The target is a biotin-requiring enzyme from Peptoniphilus, or possibly one domain of it: MKSPLPGRIEEIRFKNGERVEEGSVVLILESMKMSIPLSAEKSGRIRYFVEDQEAVLRGEKLFIIEA

The starting antibody Fv, with its heavy and light chains each numbered sequentially: VH: QVQLPESGPRLVKPSETLSLTCSVSGESITAGNYTYTWIRQHPGKGLEWIGNINYNGAVAYSPSLKTRLTISIDTSKNQFYLRLNSATAADTAVYYCARYGDVFFLTGGDDSDLQVWGQGTTVTVSS VL: DIVMTQSPLSLPVTPGEPASISCRSSQSLLDYFGNNNLDWYLQKPGQSPQLLIYLASNRLSGVPDRFSGSGSGTYFTLKISRVEAEDVGVYYCMQDDELPFTFGQGTKVEIK

Every structure and binding outcome here is predicted, and none is measured.

## Round 1: light 101

The binder is altered by changing light phenylalanine 101 to tryptophan, and its predicted grip loosens against the starting design, our first reference. In CDR-L3, Phe101 only grazes target Arg58, and tryptophan finds no lasting contact. Light Asp96 gains a salt bridge to that arginine, but heavy Tyr100 stops resting against it and heavy Asp102 leaves target Leu5. The larger ring may disturb its neighbours.

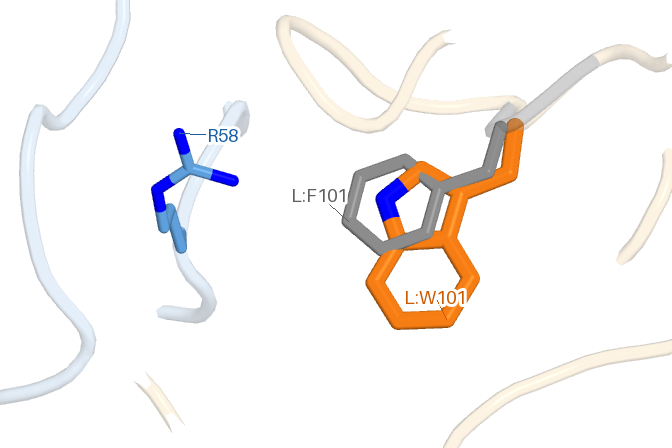
Light phenylalanine 101 (gray) to tryptophan (orange), with target Arg58 in blue. Here and below, any dashes link polar atoms that lie close in one sampled model; the text follows the consensus of the predictions, so the two can differ.

## Round 2: heavy 60

Consider heavy alanine 60 to glycine: it helps predicted binding and becomes the reference. This CDR-H2 position just brushes target Leu57 either way, while heavy Asn33 gains packing against target Pro6. Any benefit is probably indirect, with the missing methyl group or freer backbone letting nearby loops settle.

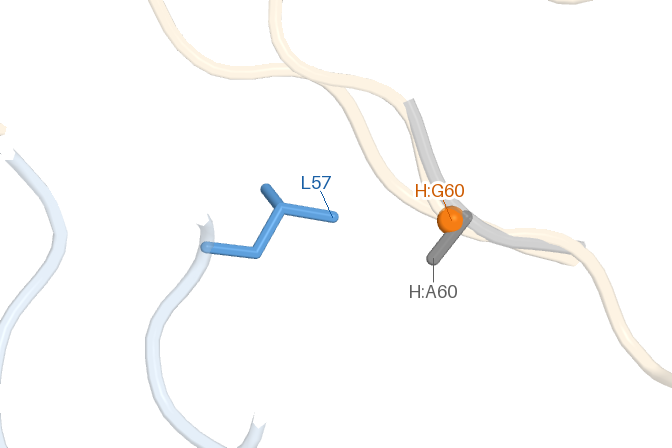
Heavy alanine 60 to glycine, beside target Leu57.

## Round 3: light 33

If light phenylalanine 33 to methionine is tested, it is expected to fall behind the reference, so it is set aside. The CDR-L1 ring lies against target Pro4 and Leu5, and methionine holds neither steadily. Heavy Phe104 also loses target Met34, heavy Phe105 loses target Ser31, and light Tyr32 loses its hydrogen bond to the target Pro37 backbone. A rigid ring may brace this patch better than a flexible chain.

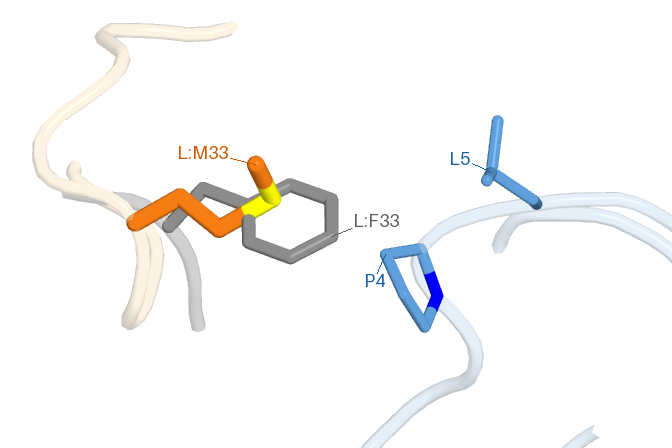
Light phenylalanine 33 to methionine, with target Pro4 and Leu5.

## Round 4: heavy 35 and 105, light 32

The binder takes heavy threonine 35 to isoleucine, heavy phenylalanine 105 to tyrosine and light tyrosine 32 to phenylalanine. Its predicted grip loosens greatly, and the reference stands.

No reliable bound arrangement emerges, leaving only the old contacts to read. Heavy Thr35 skims target Pro6, and heavy Phe105 covers target Leu5, Ser31 and Met32. Light Tyr32 sits against target Met1, Pro4 and Leu38 and hydrogen-bonds to the backbone of target Pro37 and Ser39. Losing its hydroxyl is one plausible cost, though no change is isolated.

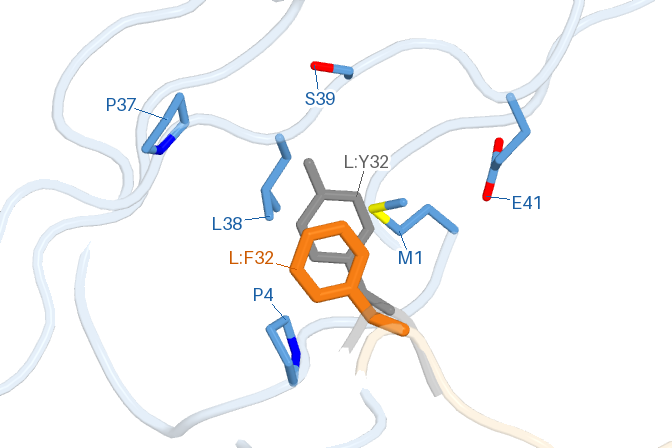
Light tyrosine 32 to phenylalanine, with target Met1, Pro4, Pro37, Leu38 and Ser39.

## Round 5: heavy 102, light 32 and 99

Consider heavy aspartate 102 to isoleucine, light tyrosine 32 to methionine and light leucine 99 to tyrosine. Together they badly hurt predicted binding and are dropped.

The complex cannot be placed with confidence. Isoleucine cannot form heavy Asp102's salt bridge to target Arg58, and methionine lacks light Tyr32's hydroxyl. A bulky ring also replaces light Leu99, which nestles against target Leu57, Gly59 and Glu60. Any of these could contribute.

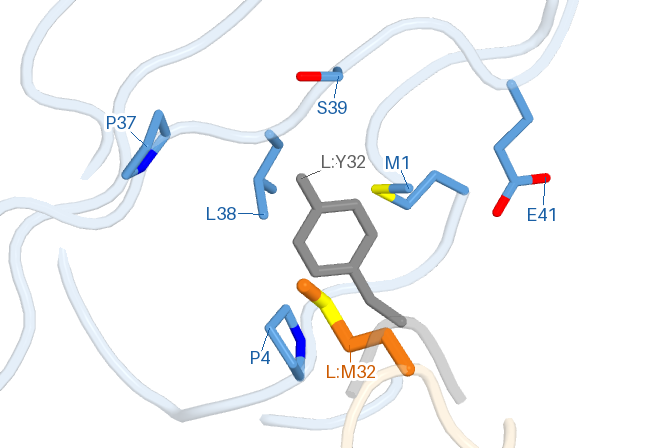
Light tyrosine 32 to methionine, with target Met1, Pro4, Pro37, Leu38 and Ser39.

## Round 6: light 101

Light phenylalanine 101 to tyrosine is expected to come out about level with the reference, which stays. Faint contact with target Arg58 and Gly59 becomes a hydrogen bond to the Arg58 backbone. Tyrosine seems to fit where tryptophan does not, but its new bond may only repay the cost of taking a hydroxyl out of water.

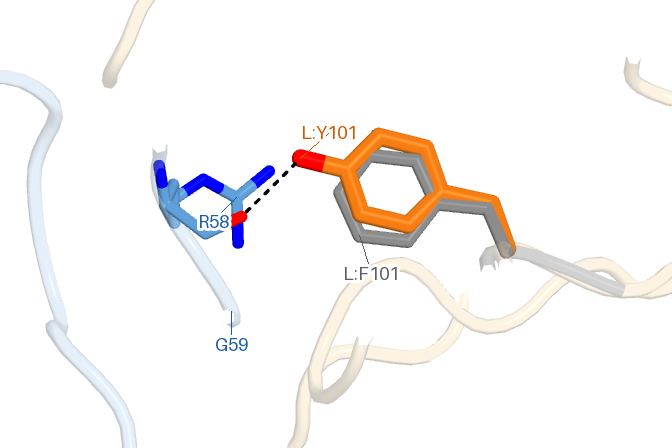
Light phenylalanine 101 to tyrosine, beside target Arg58 and Gly59.

## Round 7: light 32

Changing light tyrosine 32 to histidine loosens the modelled grip, so tyrosine remains. Histidine keeps target Met1 but gives up Pro4, Leu38 and the backbone bonds to Pro37 and Ser39. Light Phe33 also loses target Leu5, while light Glu98 picks up target Lys61. The smaller ring probably cannot span the site.

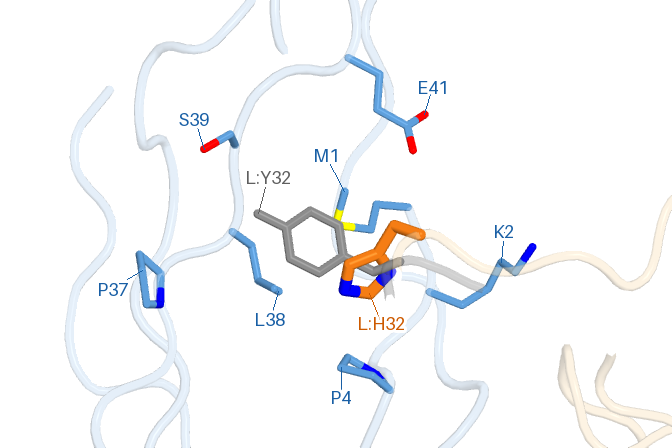
Light tyrosine 32 to histidine, with target Met1, Pro4, Pro37, Leu38 and Ser39.

## Round 8: heavy 56

Take heavy asparagine 56 to aspartate: it hurts predicted binding and is not kept. This CDR-H2 asparagine hydrogen-bonds to the backbone of target Gly7, whereas aspartate merely grazes target Ala55. Heavy Asn33 loses target Pro6 too. Aspartate lacks the amide's hydrogen-bond donor, and its charge may be unwelcome so near the target backbone.

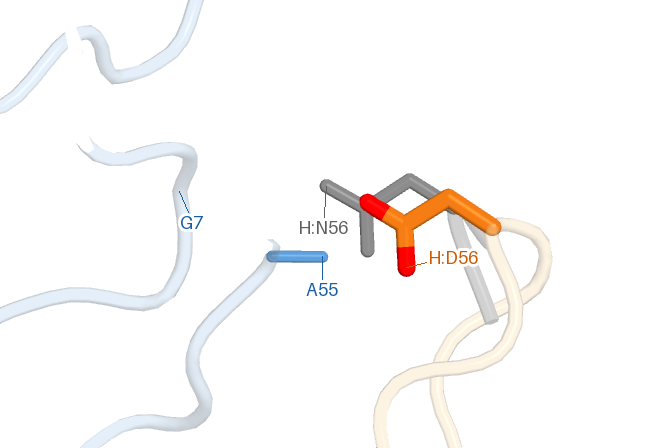
Heavy asparagine 56 to aspartate, with target Gly7 and Ala55.

## Round 9: heavy 32, 54 and 105

If heavy glycine 32 to aspartate, heavy asparagine 54 to aspartate and heavy phenylalanine 105 to glutamine are tested together, they are expected to trail the reference. None is kept.

Heavy position 32 loses its faint contact with target Met32. Heavy Asp54 still meets target Leu57 but lacks the bond to the target Val56 backbone. In CDR-H3, Gln105 only skims target Met32, and Phe104 loses target Met34. Reduced hydrophobic cover is a likely cost, inseparable here from the added charges.

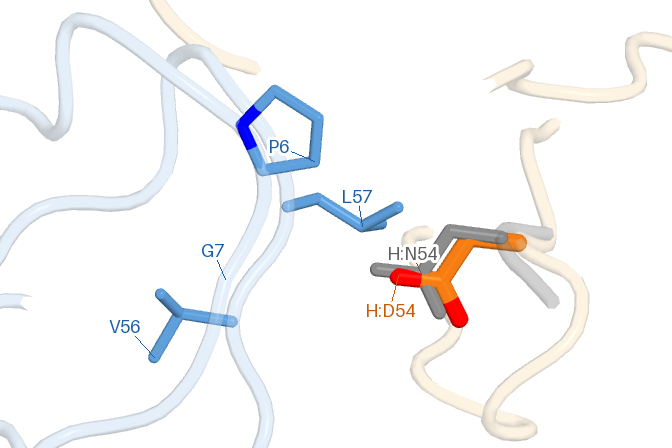
Heavy asparagine 54 to aspartate, with target Pro6, Gly7, Val56 and Leu57.

## Round 10: heavy 56 and 59, light 99

The binder takes heavy asparagine 56 to leucine, heavy valine 59 to threonine and light leucine 99 to valine. Its predicted grip is about as it was, and the reference stays.

Heavy Leu56 replaces the hydrogen bond to target Gly7 with packing, and heavy position 59 still brushes target Leu57. Light Val99 loses target Leu57 and Glu60 but keeps its backbone-to-backbone bond with Gly59. Light Asp96 gains packing against target Arg58 as light Asn37 loses its bond there. These effects may be small or may cancel.

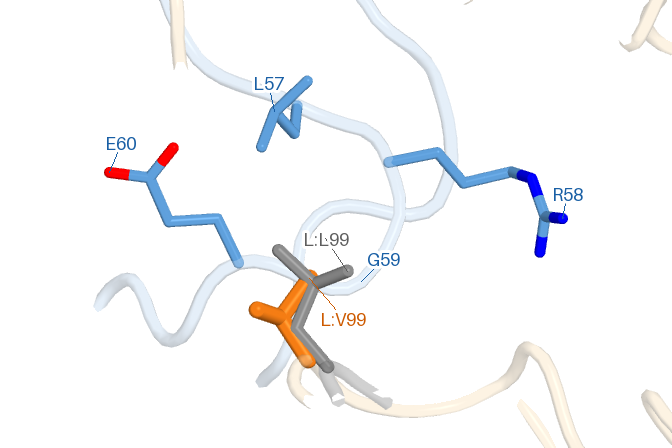
Light leucine 99 to valine, with target Leu57, Arg58, Gly59 and Glu60.

## Round 11: heavy 60

Consider heavy glycine 60 to asparagine: it severely hurts predicted binding, so glycine stays. Both residues scarcely reach target Leu57. Light Asn37 loses its hydrogen bond to target Arg58, but that also happens in round 10 without a net penalty, so the contacts do not explain the drop. The order of glycine, alanine, then asparagine suggests limited room.

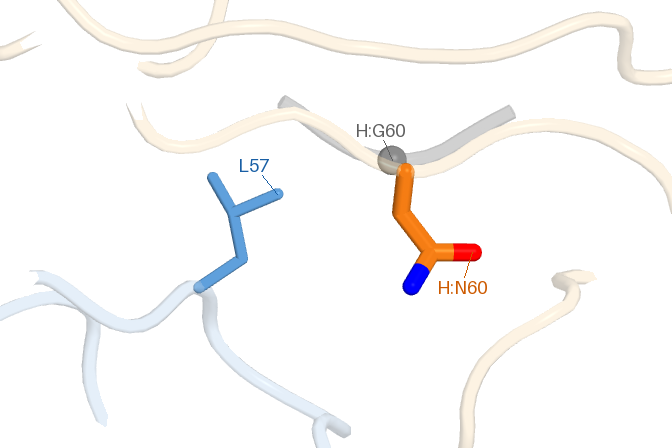
Heavy glycine 60 to asparagine, beside target Leu57.

## Round 12: heavy 52 and 102, light 99

Heavy asparagine 52 to tyrosine, heavy aspartate 102 to tyrosine and light leucine 99 to serine are together expected to land far behind the reference, and are discarded.

There is no trustworthy model of this complex. In the reference, heavy Asn52 and light Leu99 both lean on target Leu57, while heavy Asp102 pairs with target Arg58. Crowding, lost hydrophobic contact and lost charge are all possible causes.

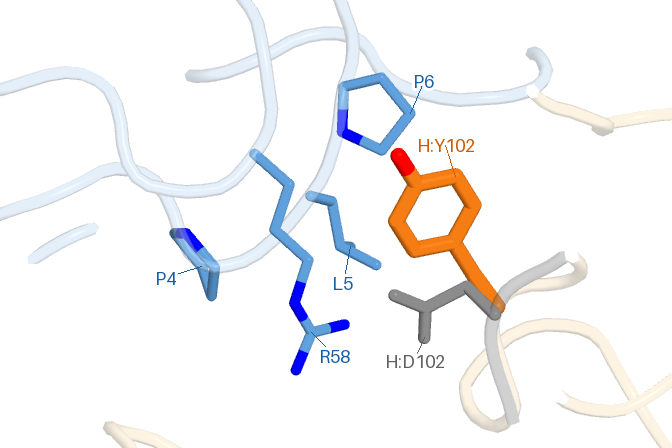
Heavy aspartate 102 to tyrosine, with target Pro4, Leu5, Pro6 and Arg58.

## Round 13: light 32

The binder is altered by light tyrosine 32 to leucine, which loosens its computed grip and is not retained. Like histidine, leucine holds only target Met1, losing Pro4, Leu38 and the backbone bonds to Pro37 and Ser39. Hydrophobicity alone appears insufficient where tyrosine offers both reach and a polar tip.

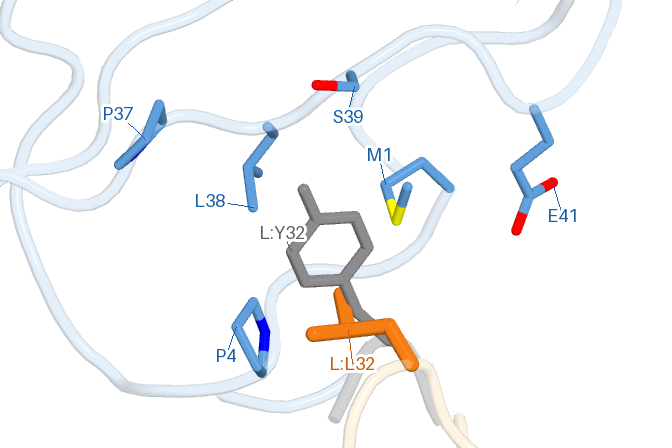
Light tyrosine 32 to leucine, with target Met1, Pro4, Pro37, Leu38 and Ser39.

## Round 14: heavy 35 and 54, light 96

Take heavy threonine 35 to isoleucine, heavy asparagine 54 to isoleucine and light aspartate 96 to tryptophan. They greatly hurt predicted binding, and the reference holds.

Heavy Ile35 and light Trp96 both press against target Arg58, whose salt bridge to light 96 disappears although the backbone hydrogen bond survives. Heavy Ile54 meets target Pro6 and Leu57 without bonding to Val56, and heavy Ala58 loses target Ala55 and Val56. Surrounding a charged arginine with nonpolar bulk while removing a counter-charge may be costly.

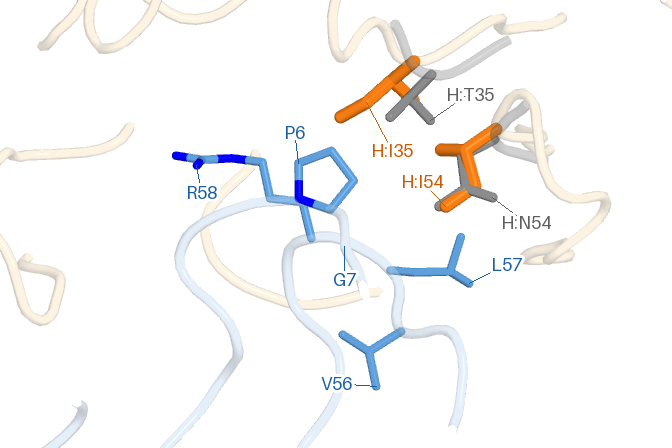
Heavy asparagine 54 and threonine 35 each to isoleucine, with target Pro6, Val56, Leu57 and Arg58.

## Round 15: heavy 54, light 37 and 96

If heavy asparagine 54 to leucine, light asparagine 37 to aspartate and light aspartate 96 to leucine are tested together, they are expected to come out ahead. All three enter the reference.

Heavy Leu54 trades target Val56 and Leu57 for packing against Pro6. Light Leu96 gives up the salt bridge to target Arg58 but keeps its backbone hydrogen bond. Light Asp37 turns a hydrogen bond to that arginine into a salt bridge, light Asp31 adds another, and light Phe101 closes against it. Unlike round 14, this set replaces the acid it removes, which may explain the gain, though no single change can take the credit.

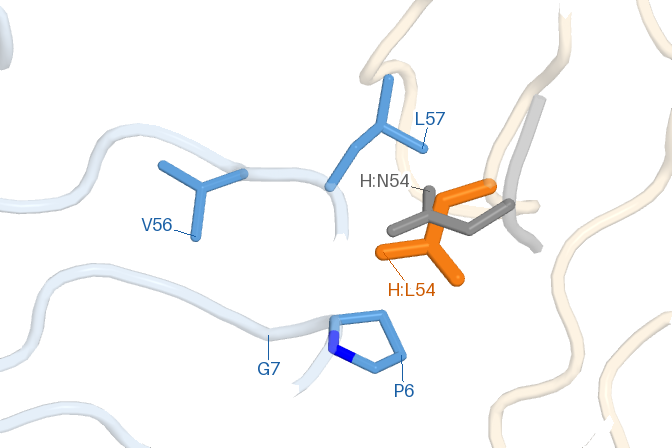
Heavy asparagine 54 to leucine, with target Pro6, Gly7, Val56 and Leu57.

## Round 16: heavy 102, light 32 and 98

The binder takes heavy aspartate 102 to tyrosine, light tyrosine 32 to leucine and light glutamate 98 to glycine. Its predicted grip loosens against the new reference, which stays.

Heavy Tyr102 lies along target Leu5, Pro6 and Arg58 without the salt bridge. Light Leu32 keeps tyrosine's packing but not its hydrogen bonds, and light Gly98 forfeits a salt bridge to target Lys2. Elsewhere, light Gln27 bonds to target Lys2 and light Leu96 meets target Arg58, but heavy Asn33, Asn52 and Ala58 each lose a contact. The gains apparently cannot replace the lost polar pairings.

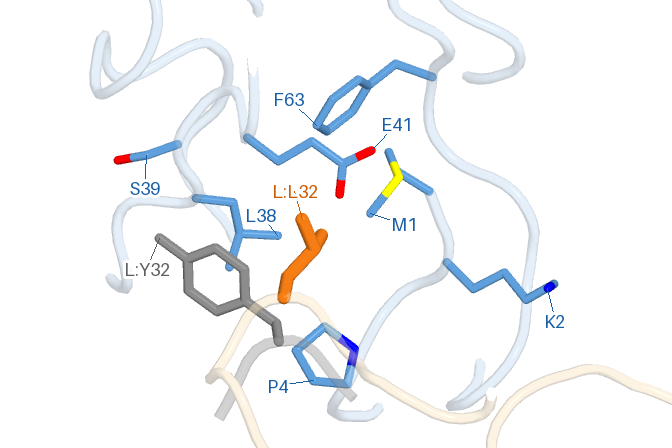
Light tyrosine 32 to leucine, with target Met1, Pro4, Leu38 and Ser39.

## Round 17: light 33

Consider light phenylalanine 33 to methionine on this reference: it hurts predicted binding and is dropped. Methionine keeps target Pro4 this time but still loses Leu5. Heavy Ala58 leaves target Leu57, heavy Phe104 leaves target Ile36, and light Asp31 loses its bridge to target Arg58. As in round 3, the scattered losses suggest a bracing role for the ring.

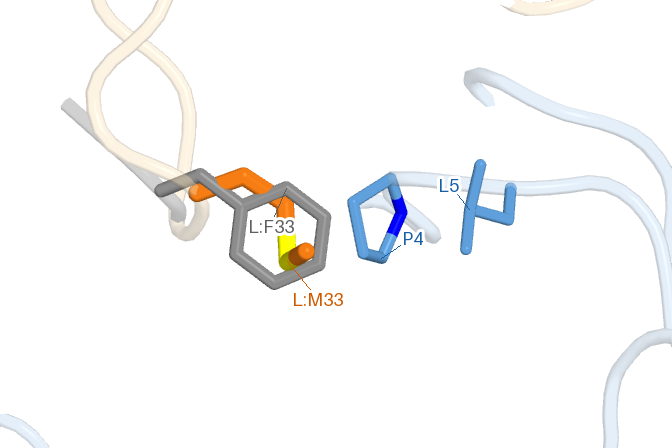
Light phenylalanine 33 to methionine, beside target Pro4 and Leu5.

## Round 18: heavy 33

Heavy asparagine 33 to leucine is expected to run about level with the reference, so asparagine stays. Leucine preserves this CDR-H1 position's packing against target Pro6 and Met32 but loses the hydrogen bonds to target Ser31 and the Pro6 backbone. Heavy Phe104 loses target Ile36, and light Asp31 loses its bridge to target Arg58. Those interactions may be dispensable, or offset by leucine's nonpolar surface.

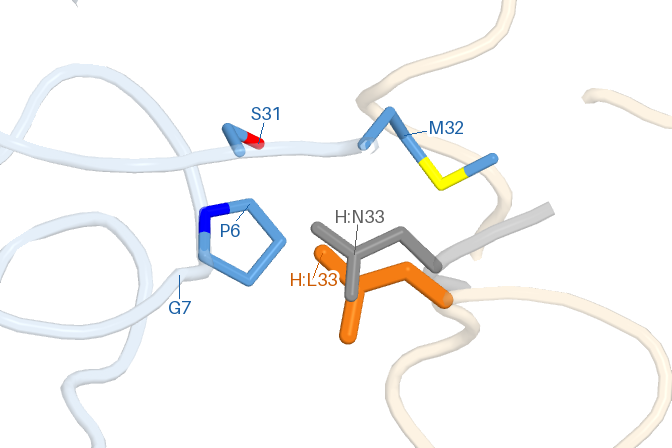
Heavy asparagine 33 to leucine, with target Pro6, Gly7, Ser31 and Met32.

## The resulting design

The best design is the reference from round 15, predicted to bind far better than the start. It carries heavy asparagine 54 to leucine, heavy alanine 60 to glycine, light asparagine 37 to aspartate and light aspartate 96 to leucine.

Its sequence: VH: QVQLPESGPRLVKPSETLSLTCSVSGESITAGNYTYTWIRQHPGKGLEWIGNILYNGAVGYSPSLKTRLTISIDTSKNQFYLRLNSATAADTAVYYCARYGDVFFLTGGDDSDLQVWGQGTTVTVSS VL: DIVMTQSPLSLPVTPGEPASISCRSSQSLLDYFGNNDLDWYLQKPGQSPQLLIYLASNRLSGVPDRFSGSGSGTYFTLKISRVEAEDVGVYYCMQLDELPFTFGQGTKVEIK

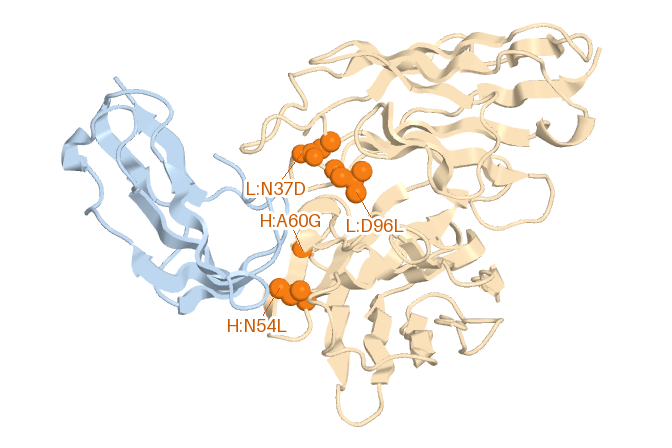
The whole final complex, with the target pale blue, the binder pale orange and the side chains that differ from the start as orange spheres.

## What this target wants

The predictions favor acidic partners around target Arg58, supplied by heavy Asp102 and light Asp37, with light Asp31 apparently less essential. Light Asp97 and Glu98 likewise pair with target Lys2, and the backbone of light 99 bonds to target Gly59.

They also favor aromatic cover for the nonpolar patch around target Pro4, Leu5, Met32 and Met34. The clearest evidence is for phenylalanine at light 33 and tyrosine at light 32, which also bonds to the target backbone. Heavy Phe104 and Phe105 complete the cover, though neither is changed alone. Glycine is preferred at heavy 60, and leucines at heavy 54 and light 96 do well together with light Asp37.

The changes to avoid are larger residues at heavy 60, aspartate at heavy 56, tryptophan at light 101, and smaller or more flexible replacements at light 32 and 33. Every combination that takes an acid away from target Arg58 without supplying another is also predicted to bind worse.